# Substitutions in a minibinder against a pentapeptide repeat protein

The target, a pentapeptide repeat-containing protein from Bradyrhizobium: MMFAELAGVDMTEADFYWAMFHEAVLEDAILAGCDLRGATFNDANLRRADLRGANAVSELPNWRLTCFRGADLTDARLAGARLSGATYDRRTVFPRGFKPDQAGMMPLIGKLRP

The starting binder, 69 residues long: MKTIEEVKKELMKELEKNLTPEQLEIFKELHKRAKETGKGDLQSYIIGGLGNEDPWSAIKRFKREVLEQ

Structure prediction before any mutation:
Amino acid sequence: MMFAELAGVDMTEADFYWAMFHEAVLEDAILAGCDLRGATFNDANLRRADLRGANAVSELPNWRLTCFRGADLTDARLAGARLSGATYDRRTVFPRGFKPDQAGMMPLIGKLRP
Amino acid sequence: MKTIEEVKKELMKELEKNLTPEQLEIFKELHKRAKETGKGDLQSYIIGGLGNEDPWSAIKRFKREVLEQ
Repeated sequence: MMFAELAGVDMTEADFYWAMFHEAVLEDAILAGCDLRGATFNDANLRRADLRGANAVSELPNWRLTCFRGADLTDARLAGARLSGATYDRRTVFPRGFKPDQAGMMPLIGKLRP
Repeated sequence: MKTIEEVKKELMKELEKNLTPEQLEIFKELHKRAKETGKGDLQSYIIGGLGNEDPWSAIKRFKREVLEQ
């Protein structure tokens, strides 16, 4: 069976519309310019991945949301990425200096306000 | 080094090896339909999910969730 060995793979401008990358190993992958609308990256390893210029906008209001819950984006390149409406949670790790709220991302903190 | 096109070629070898002739024809039909309607790329969709599901399950989900929406 083919394994999802996508680490370091050059996927520049590929069409990953609605793709499900749950727990995928995408370390050092090149996703620059990809169509990632509605794609899900739950718990994916995106360390040092290149997401520059990717279109990760969630199609609202009830279409499939682009999801980064639990994703590890340490040292990922996000310049020019469109992330409006994409979700994240407390486990999501962002590159130093990245501000998900300024990118229009939506936190999923749960249903409780302590 | 490795590119998405090389991964797609590897995927096609696996599909031809592991899918029945009927399933492979369904894959080809759905792949063509996705391209004609601009609703994603079935090969890329399967590639993204390989860590979590077999290709035939991914093909059925693509038809149900992406093309039939």

The site consists mostly of loops. The target's N-terminal stretch offers M2, L6, V9 and M11, with the backbone of D10 available for hydrogen bonding. Its next stretch, D15 to H22, is rich in aromatic side chains. The binder meets the site with its N-terminus, helices 1, 3 and 4, and neighbouring loops.

All structures and binding effects here are computed rather than measured, and may be mistaken. Each variant is compared with the working design, the best so far, and only improvements are carried forward.

## I47P

Binder I47, in helix 3, rests against target L6. Compared with the starting design, the binder carrying I47P shows a large loss of predicted affinity. No reliable binding pose emerges. Proline lacks a backbone NH and probably distorts the helix.

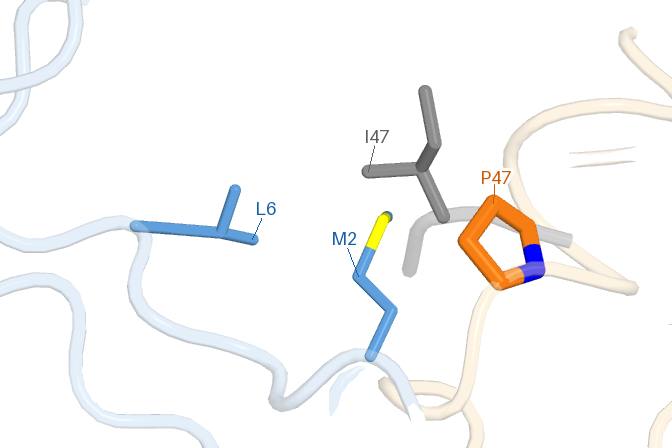
I47P laid onto the earlier pose near target M2 and L6, with the old side chain gray, the new one orange and target residues blue. Dashes in these pictures mark polar contacts in a single prediction; the text counts only contacts that most of the models share.

## E10K

Binder E10, in helix 1, only grazes target M2. With E10K in place, the target is predicted to be engaged about as well as before, so E10 stays. Lysine finds no lasting contact, suggesting that charge matters little here.

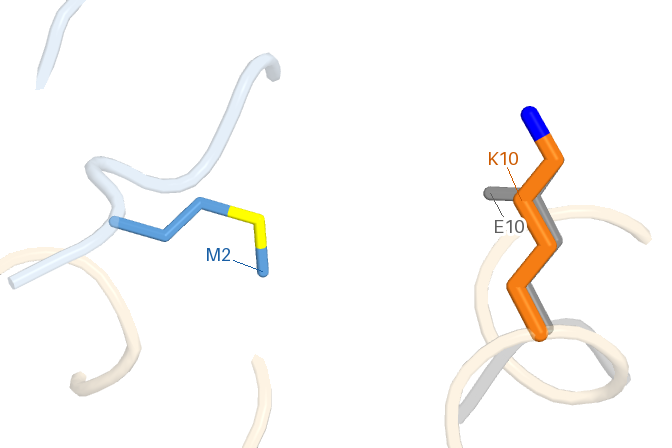
E10K beside target M2.

## L11Q

Binder L11, in helix 1, packs against target M2. The predicted effect of L11Q is reduced engagement. The pose becomes uncertain, plausibly because a polar amide is a poor partner for methionine.

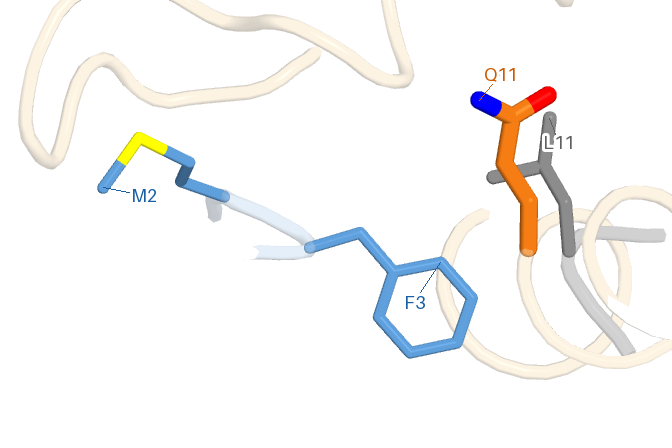
L11Q beside target M2 and F3.

## E14Y and L50A

Binder E14, in helix 1, brushes target M1 and M2, while L50, in helix 3, leans on target M2. The binder carrying E14Y and L50A gains predicted affinity and becomes the working design.

Y14 now contacts target F3, and A50 meets target F3 and A4. Binder L11 and P55 also reach F3. The smaller alanine may make room for that ring while tyrosine helps enclose it, but neither substitution can be credited alone.

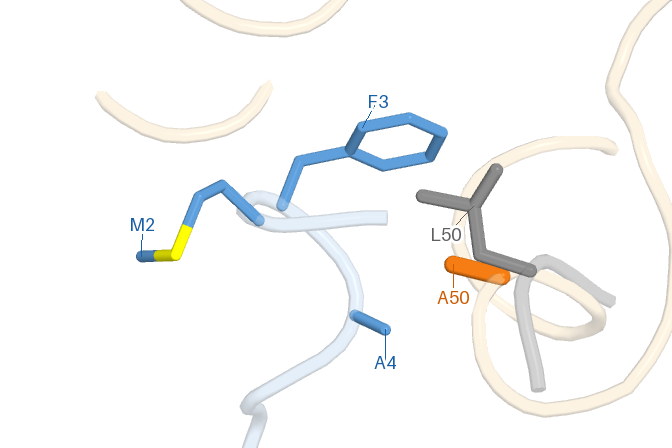
L50A with target M2, F3 and A4.

## G40D and A50Y

Binder G40, in a loop, lightly touches target D15 and Y17; binder A50 sits against target F3 and A4. With G40D and A50Y in place, modelled engagement is far worse, and no dependable pose is found. Tyrosine may crowd the interface, or aspartate may strain the loop or repel target D15.

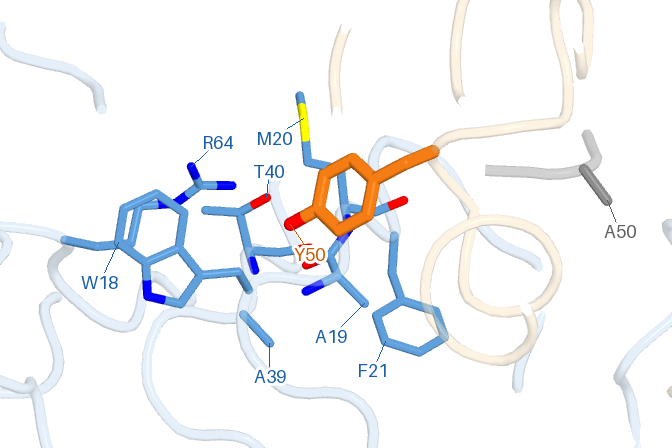
A50Y laid onto the earlier pose, with target residues including W18, M20, F21 and R64.

## G51A

Binder G51, in the loop after helix 3, grazes target A4. G51A improves predicted engagement and joins the working design. Alanine still hardly touches A4, but binder V7 gains contact with target F3, and binder P55 with target M1. The benefit may be indirect, through a less flexible loop.

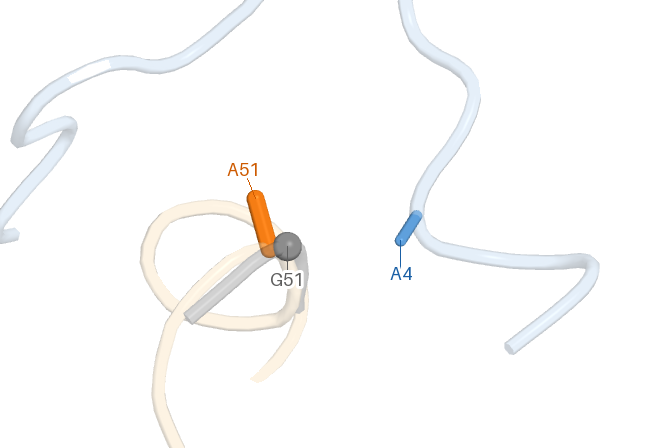
G51A beside target A4.

## G48M and P55W

Binder G48, in helix 3, skims target M20 and F21, while P55, in helix 4, contacts target M1 and F3. The binder carrying G48M and P55W shows a large loss of predicted affinity, with no convincing pose. Both substitutions add considerable bulk, and either could hold the surfaces apart.

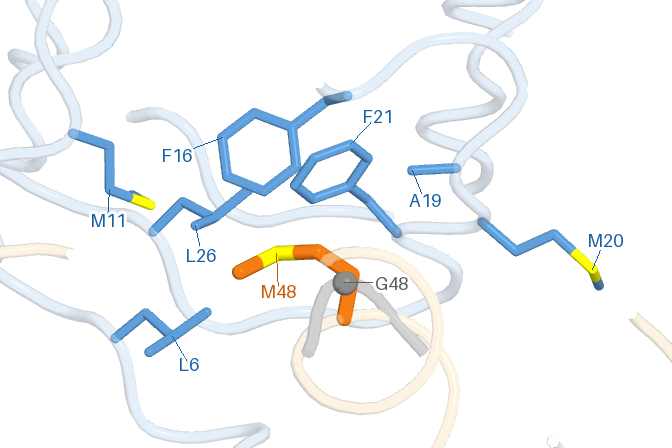
G48M among target residues including L6, F16, M20 and F21.

## E65K and V66L

In binder helix 4, E65 forms a salt bridge with target R64, and V66 rests on target Y17 and W18. With E65K and V66L in place, the target is predicted to be engaged far worse.

K65 reaches target W18 but puts positive charge near R64, and L66 has no stable partner. Binder V7 and P55 lose target F3, although contacts appear with target F16 and F21. Repulsion and disturbed packing could both contribute.

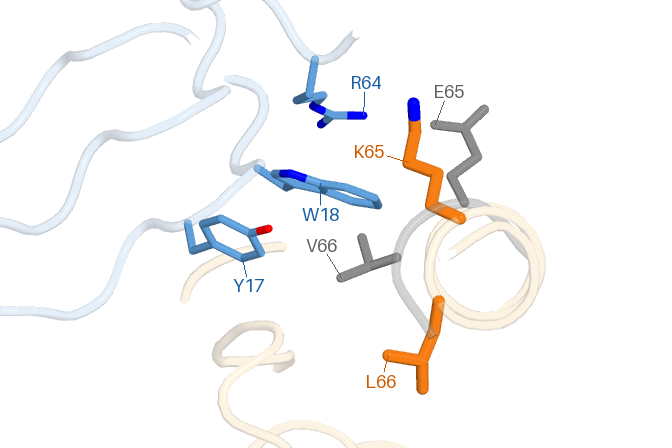
E65K and V66L with target Y17, W18 and R64.

## S44Y

Binder S44, in helix 3, hydrogen bonds to the backbone of target D15 and contacts F16. The computed effect of S44Y is sharply reduced engagement, with the pose unresolved. Tyrosine also has a hydroxyl, but its ring probably cannot fit where serine approaches the backbone.

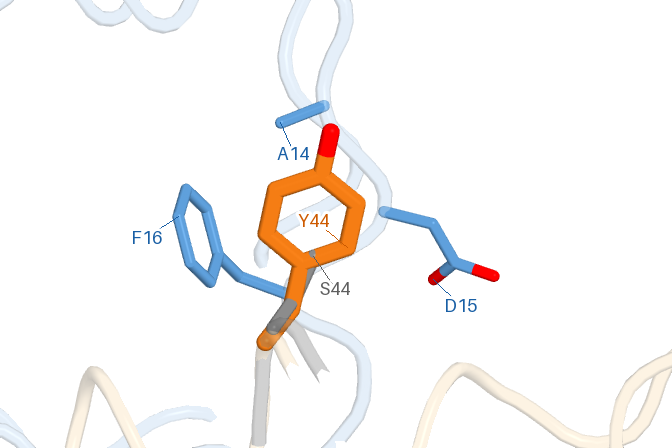
S44Y with target A14, D15 and F16.

## K2A

Binder K2, in the N-terminal loop, lies against target V9 and shares a backbone hydrogen bond with target D10. The K2A variant shows a large drop in predicted affinity and has no reliable pose. Alanine can make the same backbone bond, so the likelier loss is lysine's long packing surface or its charge.

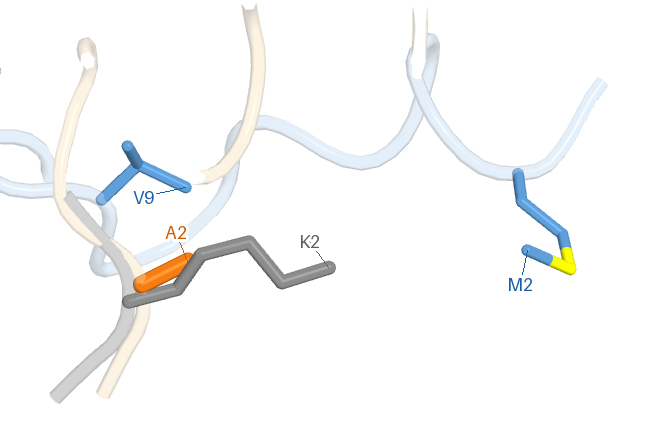
K2A laid onto the earlier pose, with target M2 and V9.

## D41N

Binder D41, in the loop before helix 3, contacts target D15. With D41N in place, predicted engagement is far worse. Asparagine keeps that contact, while binder Y14 and P55 lose target M1 and binder A50 loses target A4. Removing one of two neighbouring negative charges might seem helpful; the local contacts do not explain the result.

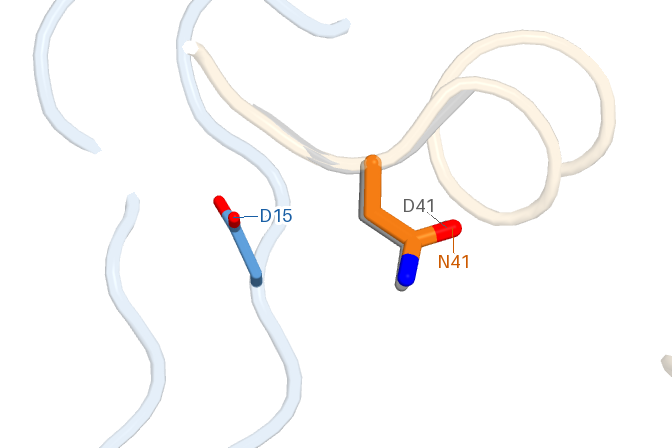
D41N beside target D15.

## V66A

Binder V66 touches target Y17 and W18 from helix 4. V66A greatly reduces modelled engagement. Alanine keeps only W18. Binder A50 loses target F3 and A4, and binder N52 loses its hydrogen bond to target H22, despite new contacts elsewhere with target F16 and F21. Valine may help seat the whole binder.

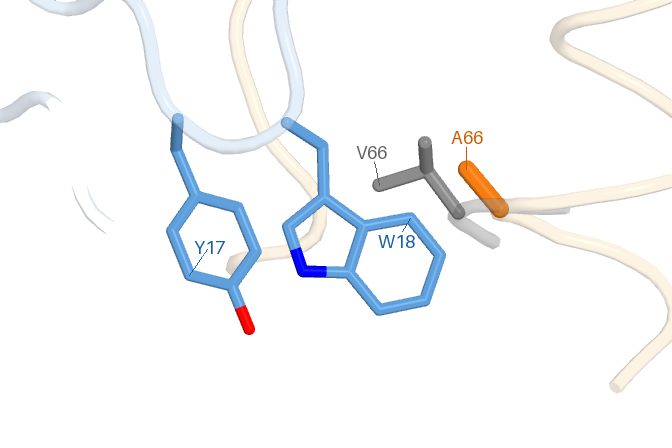
V66A with target Y17 and W18.

## G48A

Binder G48 makes only glancing contact with target M20 and F21. The binder carrying G48A shows a large gain in predicted affinity and becomes the working design.

The new methyl group nestles against target F16 and F21. Binder E10 gains target M2, while binder V66 lets go of target Y17. Alanine probably fills a small hydrophobic gap, and it also favours a helix more than glycine does.

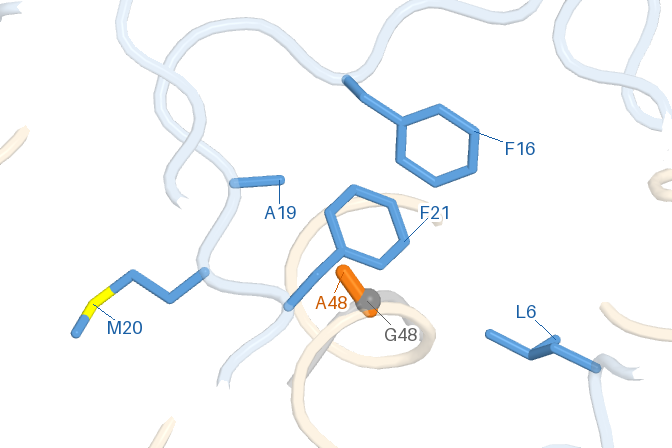
G48A among target L6, F16, A19, M20 and F21.

## N52V

Binder N52, in a loop, hydrogen bonds to the backbone of target H22. With N52V in place, predicted engagement is about the same, so N52 stays. Valine contacts target H22 and E23, and binder G49 gains a backbone hydrogen bond with target M20. These may offset the lost bond.

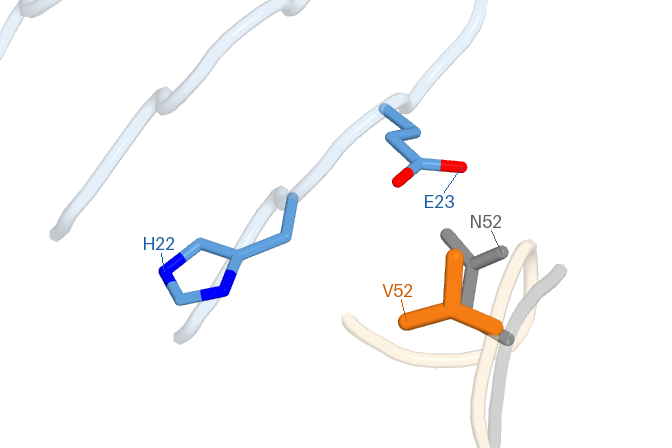
N52V with target H22 and E23.

## A48N and A51K

Binder A48 fits against target F16 and F21, while binder A51 brushes target A4. Together, A48N and A51K strongly reduce predicted engagement and leave no trustworthy pose. Asparagine may be too large and polar for the aromatic patch, though the lysine could also be responsible.

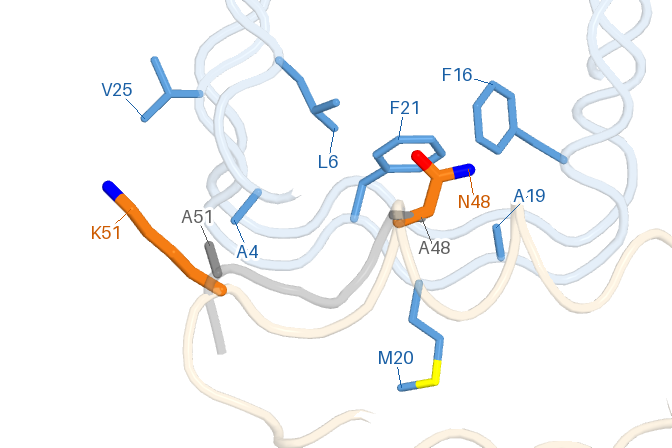
A48N and A51K laid onto the earlier pose, with target residues including A4, F16 and F21.

## D41R

Binder D41 still sits against target D15. The binder carrying D41R shows a large loss of predicted affinity. Arginine forms a salt bridge with D15, and binder G49 bonds to the backbone of target M20, but binder A48 loses target F16. Accommodating arginine may shift helix 3 at a cost the salt bridge cannot repay.

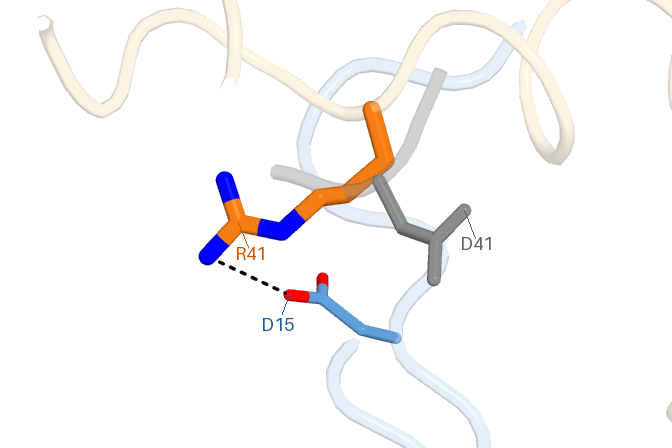
D41R beside target D15.

## D41R and Q69W

This variant pairs D41R, next to target D15, with Q69W at the binder's C-terminus, where glutamine grazes target W18 and W63. With both in place, predicted engagement is far worse than for the working design. The salt bridge forms again, and W69 lies against both target tryptophans. That packing apparently cannot make up for the arginine.

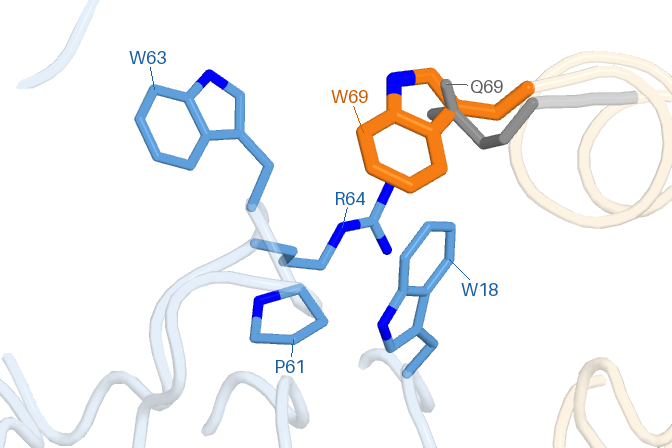
Q69W with target W18, P61, W63 and R64.

## What this target wants

The best design carries E14Y, G48A, L50A and G51A, and is predicted to bind far better than the start, with a confidently modelled interface.

Its sequence: MKTIEEVKKELMKYLEKNLTPEQLEIFKELHKRAKETGKGDLQSYIIAGAANEDPWSAIKRFKREVLEQ

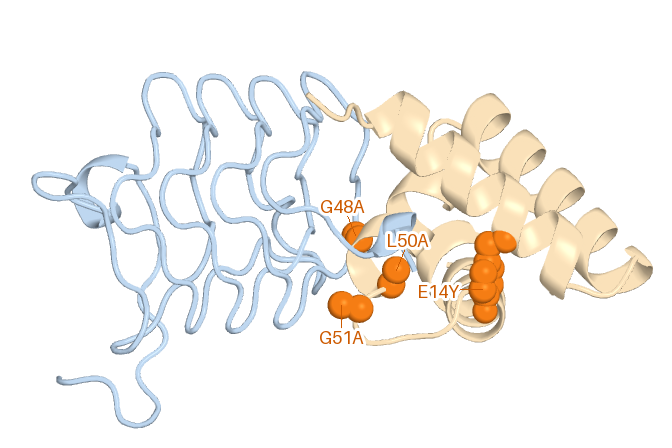
The final complex, with the target pale blue, the binder pale orange and the substituted side chains as orange spheres.

The predictions favour a hydrophobic enclosure for target F3, built from binder V7, L11, Y14, A50 and P55. Along binder helix 3, they favour a close fit: serine at 44 for the backbone of target D15, isoleucine at 47 against target L6, and especially alanine at 48 against target F16 and F21. Alanine is also preferred to glycine at loop position 51.

At the binder's ends, the models support keeping K2 and I4 along target V9 to M11, and valine at 66 against target W18. Aspartate is preferred to asparagine or arginine at binder position 41, for unclear reasons. Binder Y45 and R61 make contacts but are untested, while position 10 tolerates lysine and 52 tolerates valine.

The predictions argue against proline at binder position 47, a polar residue at 11, bulk at 44 and trimming 2 or 66 to alanine. Larger residues at 48, 50, 51 and 55, and positive charge near target R64, also look unfavourable, although that evidence comes only from paired substitutions.